Side-chain changes in a minibinder against a Geobacteraceae response regulator receiver protein

A phenylalanine on a strand of the target marks the middle of this site, flanked by helices and proline-bearing loops. The target is a response regulator receiver protein from Geobacteraceae, and the binder has 78 residues. All structures and effects on binding described here come from computation, not from experiment.

Target sequence: MPDTLRLLCVDDEEHILKTLARFCHNEGITLLTAGSAAEALSILEREPVMIVISDYQMPEKNGLDFLSEVRSKWPQIVRIMLSGFIEPSAVSQALQQGEIFGFLPKPWQRNDLKNLIQTAAAQYRAGTTTERTAR

Starting binder sequence: MSRKEEIEAEMMEVKEEIKSKFPELMKKVEGVGPKDASDFLMQLKKVYIEYMGGEYIREFARLLSRFNTLLKQLKLEN

Folding the sequences together gives this model.
Amino acid sequence: MPDTLRLLCVDDEEHILKTLARFCHNEGITLLTAGSAAEALSILEREPVMIVISDYQMPEKNGLDFLSEVRSKWPQIVRIMLSGFIEPSAVSQALQQGEIFGFLPKPWQRNDLKNLIQTAAAQYRAGTTTERTAR
Amino acid sequence: MSRKEEIEAEMMEVKEEIKSKFPELMKKVEGVGPKDASDFLMQLKKVYIEYMGGEYIREFARLLSRFNTLLKQLKLEN
């Protein structure tokens, strides 16, 4: 059973996907990419994924709506938001209500990305080892 | 130094940077008297929304993101 971390990044900006692909390659992380929420949902139906990173502003369906659907269908997946142009209230509310585990502002610092992904991986493993209850 | 103590030290560094860069925001948060790190994060988010009026401030967002990640790490140590 491989311990390789499997990450899905959802962003309609190819530059963001390429930047994350370079980071993940250097860190030994398996990265799946999607340009839209619809493509991302199709991937999630067929591929094991531990962590989803989604942009907030996407055509057709914003990232919060997408991540809410991920939470409903795959509650074990750790959800992270990229926040370039979203209002502070959207990020704050999503964190408070558990729609996202964390967020990463654009542009991000490499160490912040690494630390958040490592923390998300630890959360995923803790959640899949035993069924988690509040606190 | 334990991992928990290292995380707590980093959280203090984030708090000091917030105080330096956003002193009026930090004054409001400290005035509430948050009881622990979770409460501090909650108050920080509330004051940010109320004080900034929906304006995106990248540096504040970075500090909030870092503190949130550290809090998640701290909870995993317990």
């Amino acid at each position: 059973m491989p311990d390789t971390l499997r990450l899905l990044c959802v962003d309609d900006e190819e530059h963001i996907l390429k930047t994350l692909a370079r980071f993940c390659h250097n860190e030994g992380i398996t990265l799946l990419t999607a340009g839209s929420a619809a493509e991302a949902l199709s991937i999630l139906e067929r591929e094991p994924v531990m962590i989803v990173i989604s942009d907030y502003q996407m055509p057709e369906k914003n990232g919060l709506d997408f991540l809410s659907e991920v939470r409903s269908k795959w509650p074990q997946i750790v959800r992270i938001m990229l926040s370039g142009f979203i209002e502070p209230s959207a990020v704050s509310q999503a964190l408070q209500q558990g729609e996202i585990f964390g967020f990463l502002p654009k542009p991000w610092q490499r160490n912040d990305l690494k630390n958040l992904i490592q923390t998300a991986a630890a959360q995923y493993r803790a959640g899949t080892t035993t069924e988690r209850t509040a606190r | 130094m334990s991992r928990k103590e290292e995380i707590e030290a980093e959280m203090m560094e984030v708090k000091e940077e917030i105080k330096s860069k956003f002193p009026e925001l930090m004054k409001k948060v400290e005035g509430v008297g948050p009881k622990d790190a979770s409460d501090f994060l909650m108050q920080l988010k509330k004051v940010y929304i109320e004080y900034m009026g929906g304006e995106y401030i990248r540096e504040f967002a970075r500090l909030l993101s870092r503190f949130n990640t550290l809090l998640k790490q701290l909870k995993l140590e317990n």

That phenylalanine is Phe103. The binder's helix 4 runs across it and on to the target helix spanning Asp112 to Ala126, while helix 3 meets target Pro88, Ser89 and Ser92. Each mutant is built on and compared with the baseline, the best design so far. Changes always refer to binder residues.

R66H replaces a helix 4 arginine that rests against target Asp112. Predicted affinity falls, and the model finds no reliable pose. Histidine is shorter and mostly neutral, so it probably makes a weaker partner for the carboxylate.

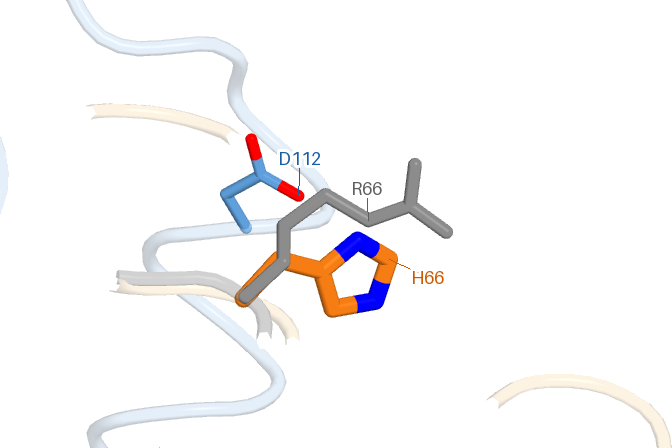
R66H beside target Asp112, with the old side chain in gray, the new one in orange and target residues in blue. These views use one predicted model apiece and draw its polar contacts as dashes; a bond that most other predictions lack is treated as absent in the text.

R66M puts a long, uncharged side chain at the same position opposite Asp112. This mutant is a much poorer predicted binder and has no dependable placement. Taken with histidine, it suggests that the positive charge matters here and that length alone is not enough.

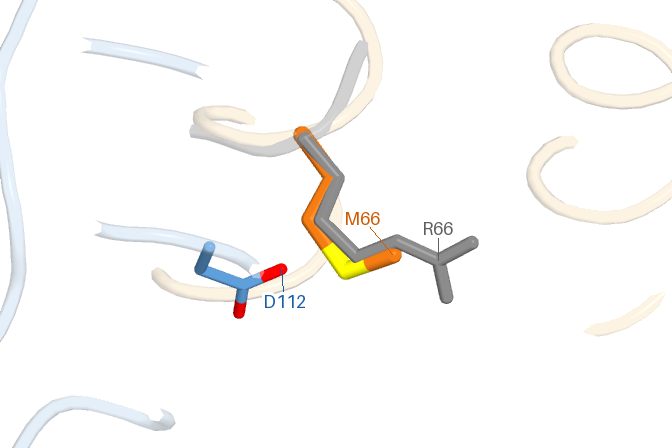
R66M near target Asp112, overlaid on the baseline pose.

K45F + A61N + K75E alters Lys45 of helix 3, which touches target Ser92, and two helix 4 residues: Ala61, which grazes target Phe103 and Pro105, and Lys75, which has no lasting contact. Predicted affinity drops sharply and the pose becomes uncertain. Crowding at 45 or 61 is plausible, but the changes cannot be separated.

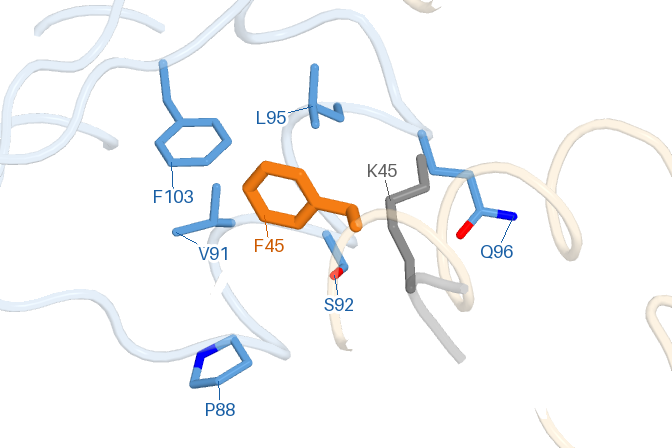
K45F with target Pro88, Val91, Ser92, Leu95, Gln96 and Phe103.

R62S + N68Q + Q73I lies entirely on helix 4. Arg62 contacts target Gln109, Asn68 hydrogen-bonds to the backbone of target Phe101, and Gln73 hydrogen-bonds to target Thr119. The result is a far poorer predicted binder, with no trustworthy pose. Isoleucine cannot make the bond to Thr119 and glutamine may overreach Phe101, though neither is tested alone.

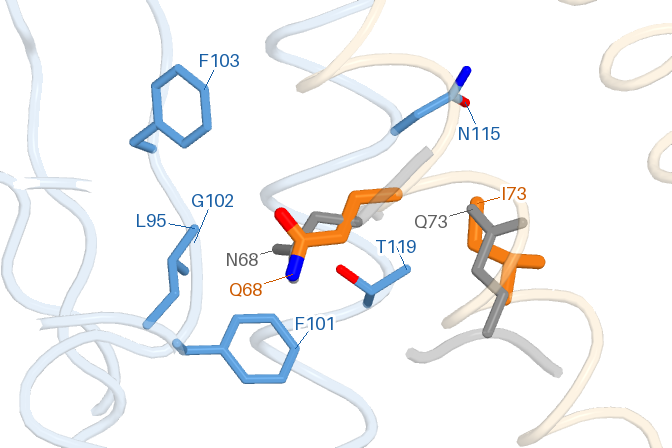
Q73I and N68Q near target Phe101, Phe103, Asn115 and Thr119.

In R58Q + L64K + L76V, the original helix 4 residues lie against target Pro107, Phe103 and the Ala122–Gln123 pair, respectively. Predicted affinity falls steeply, and the complex is no longer modelled reliably. A charge beside the Phe103 ring could be costly, but so could either shortened side chain.

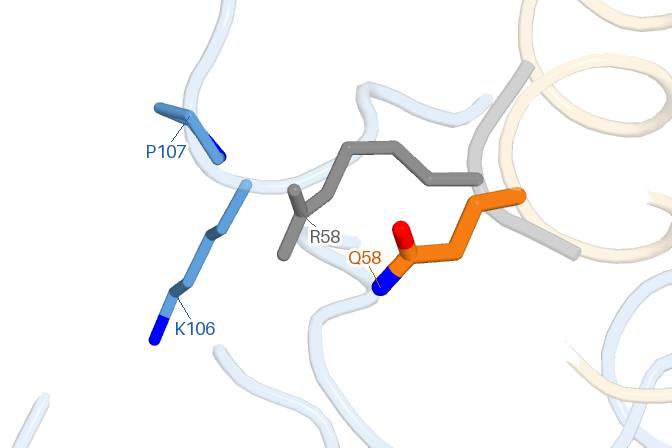
R58Q near target Lys106 and Pro107, overlaid on the baseline pose.

L76W enlarges the leucine that lies on target Ala122 and Gln123. A large fall in predicted affinity follows, with no settled pose. The rigid indole may be too bulky to sit against this stretch of helix.

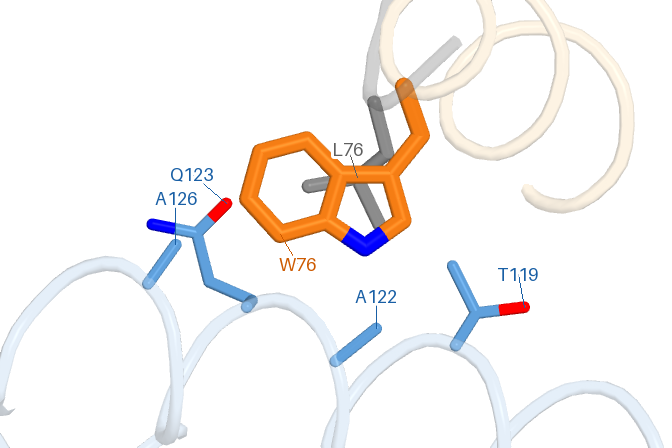
L76W with target Thr119, Ala122, Gln123 and Ala126.

T69Y introduces an aromatic ring on helix 4, where threonine fits against target Asn115 and Leu116. The mutant is a much poorer predicted binder and cannot be placed with confidence. The two helices probably approach too closely here to admit a ring.

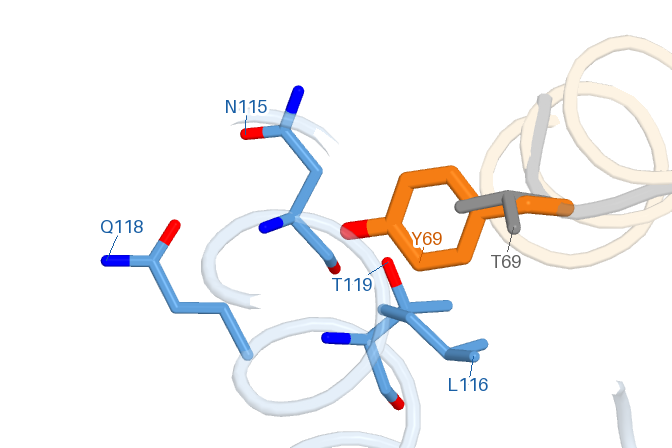
T69Y near target Asn115, Leu116 and Thr119, overlaid on the baseline pose.

Y48F removes the hydroxyl from a helix 3 tyrosine that lies on target Pro88. Predicted affinity rises greatly, and this mutant becomes the baseline. Phe48 keeps Pro88 and also reaches target Val91. Elsewhere, binder Arg58 gains a hydrogen bond to the backbone of target Gly84, and binder Ala61 settles onto Phe103. Without a polar group to bury, the ring probably sits better in this nonpolar patch and lets the binder draw closer.

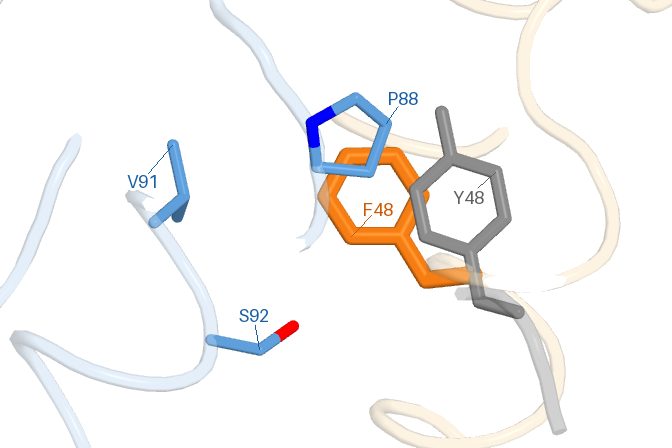
Y48F with target Pro88, Val91 and Ser92.

N68D swaps an amide for a carboxylate at the residue bonded to the backbone of target Phe101. Predicted affinity falls a long way, leaving no credible pose. If asparagine donates its hydrogen bond to a backbone carbonyl, aspartate could not replace it and would bring a negative charge up to that oxygen.

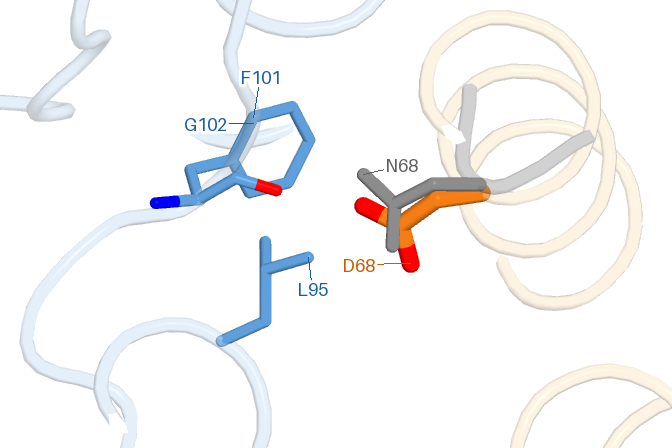
N68D near target Leu95, Phe101 and Gly102, overlaid on the baseline pose.

A61K lengthens the alanine that now sits on target Phe103. This gives a far poorer predicted binder whose placement is unresolved. A spot that a methyl group fills likely has little room for lysine, or water to solvate its charge.

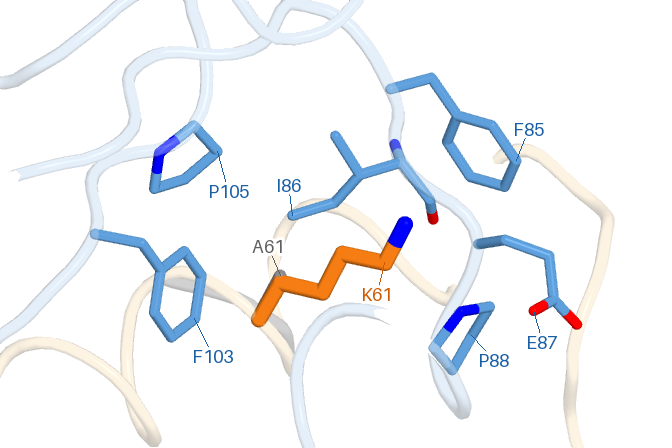
A61K near target Ile86, Pro88, Phe103 and Pro105, overlaid on the baseline pose.

T69R returns to the threonine against target Asn115 and Leu116, this time with a flexible, positive side chain. Predicted affinity is greatly reduced, and no reliable pose emerges. Arginine and tyrosine differ in chemistry but are both large, which points to limited space.

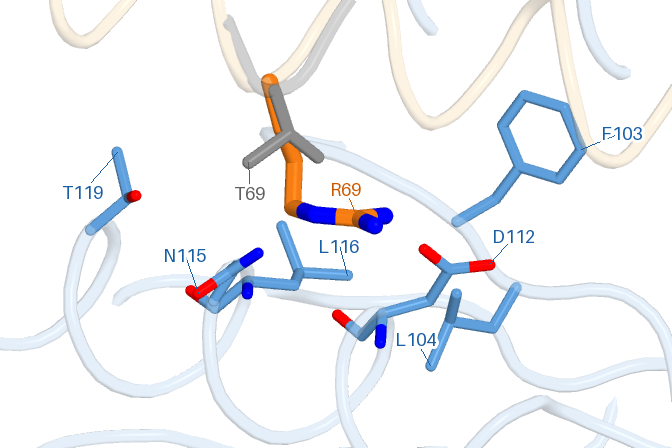
T69R near target Asp112, Asn115 and Leu116, overlaid on the baseline pose.

K45S + F48Y + M52F changes helix 3 and the following loop. In the baseline, Lys45 touches target Ser92 and Leu95 and hydrogen-bonds to Gln96, Phe48 covers Pro88 and Val91, and Met52 brushes Pro88. Predicted affinity falls. Ser45 only skims Ser92, Tyr48 loses Val91, and Phe52 makes no lasting contact. Binder Ile49 leaves Ser92 and picks up Pro88, while the Arg58–Gly84 bond and the Ala61–Phe103 contact disappear. Much of this reverses the effect of Y48F, so the restored hydroxyl is a likely contributor.

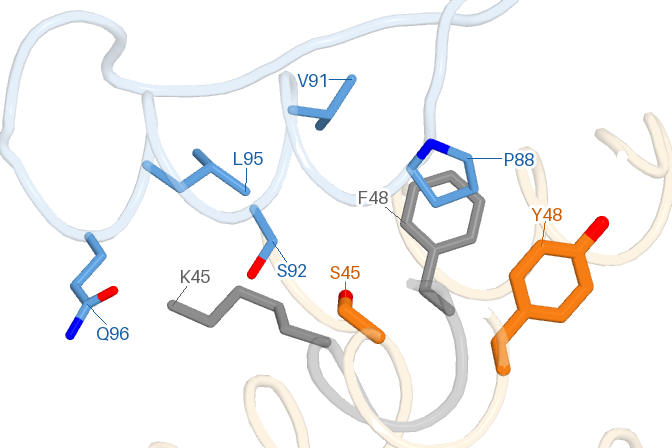
K45S and F48Y with target Pro88, Val91, Ser92, Leu95 and Gln96.

K45L makes the residue facing target Ser92, Leu95 and Gln96 nonpolar. The mutant is a better predicted binder and is carried forward. Leu45 lies against the same residues, with a backbone hydrogen bond to Ser92 in place of the bond to Gln96, and binder Met42 now contacts Gln96. Leucine probably matches Leu95 well and spares the cost of partly burying a charge.

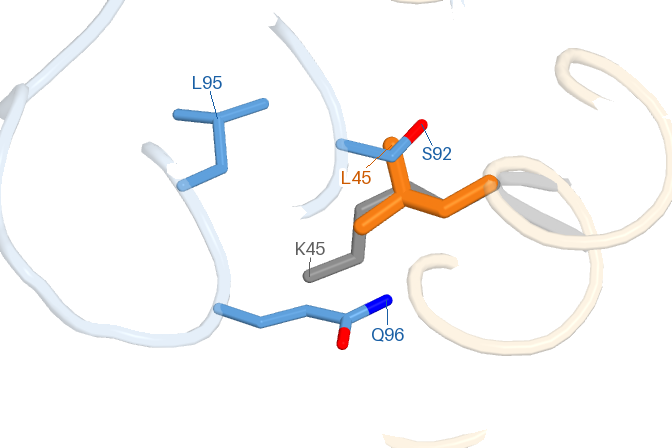
K45L with target Ser92, Leu95 and Gln96.

L45Y + I57Y + R58K replaces that leucine along with Ile57 of helix 4, which touches target Pro88, and Arg58, which bonds to the backbone of target Gly84 and Lys106. Predicted affinity declines sharply. Tyr45 keeps Ser92 and Leu95 but loses Gln96 and the backbone bond, Tyr57 contacts target Phe85 instead of Pro88, and Lys58 only brushes Lys106 and Pro107. Lysine may be unable to bridge the backbone as the broad guanidinium does, but any of these losses could contribute.

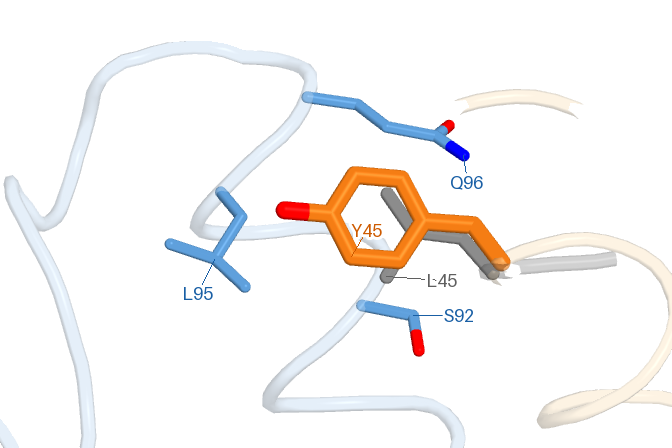
L45Y with target Ser92, Leu95 and Gln96.

L45R restores a positive charge where leucine meets target Ser92, Leu95 and Gln96. It yields a much poorer predicted binder with no dependable pose. Because lysine did give a pose here, charge alone seems an incomplete explanation, and the bulkier guanidinium may also fit badly.

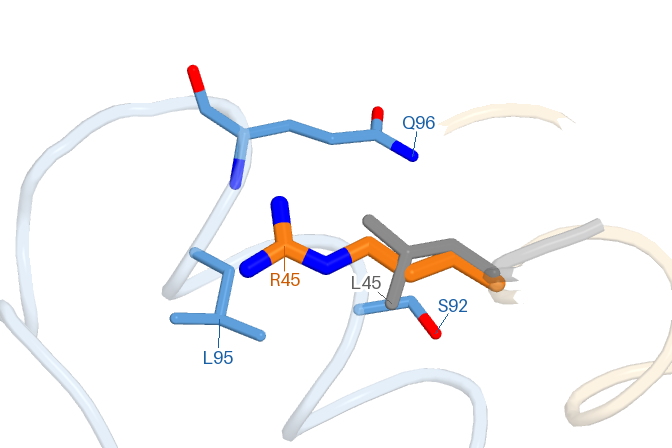
L45R near target Ser92, Leu95 and Gln96, overlaid on the baseline pose.

M1P + I49V + R62Y changes the N-terminal methionine, which has no lasting target contact, Ile49 of helix 3, which touches target Ser89 and Ser92, and Arg62 of helix 4, which touches target Gln109. Predicted affinity rises, and the mutant becomes the baseline. Pro1 stays clear of the target and Val49 contacts Pro88. Tyr62 lies against target Pro105 and Pro107 and hydrogen-bonds to the Pro107 backbone. Aromatic rings often stack well on proline, making tyrosine a plausible source of the gain, although no mutant isolates it.

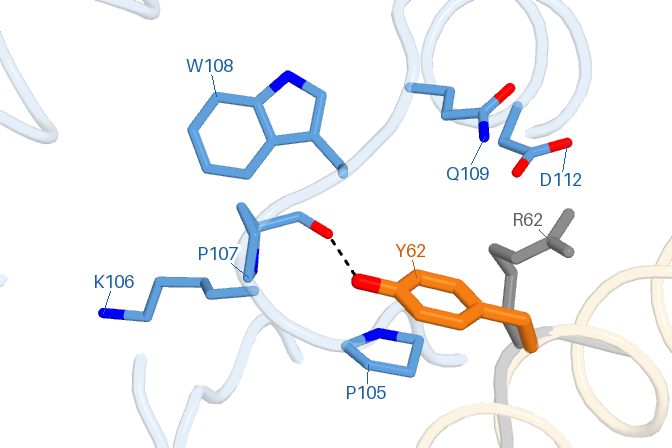
R62Y with target Pro105, Lys106, Pro107, Trp108, Gln109 and Asp112.

The best design overall carries M1P + K45L + Y48F + I49V + R62Y. It is a far better predicted binder than the starting design, and its interface is modelled with confidence.

Final binder sequence: PSRKEEIEAEMMEVKEEIKSKFPELMKKVEGVGPKDASDFLMQLLKVFVEYMGGEYIREFAYLLSRFNTLLKQLKLEN

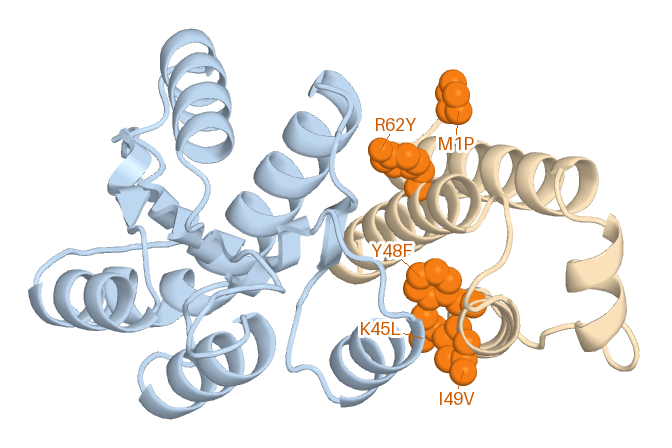
The final complex, with the target in pale blue, the binder in pale orange and side chains that differ from the start as orange spheres.

For this target, the predictions favor a nonpolar face on the binder's helix 3. Phenylalanine at 48 covers target Ile86, Pro88 and Val91, and leucine at 45 meets Ser92, Leu95 and Gln96. These are the best-supported gains, since each was made alone. Val49 beside Pro88 and Tyr62 on Pro105 and Pro107 are favored only as part of a combination.

On helix 4, the predictions favor keeping Arg66, which forms a salt bridge with target Asp112 in the final model, Asn68 at the Phe101 backbone, small residues at 61 and 69, and leucine at 76. Binder Arg58, Ser65 and Gln73 supply further hydrogen bonds, and Leu64 and Lys72 lie on the target's phenylalanines, although their individual contributions are untested. The predictions argue against a hydroxyl on the ring at 48, arginine at 45, aspartate at 68, loss of the charge at 66, and added bulk at 61, 69 or 76.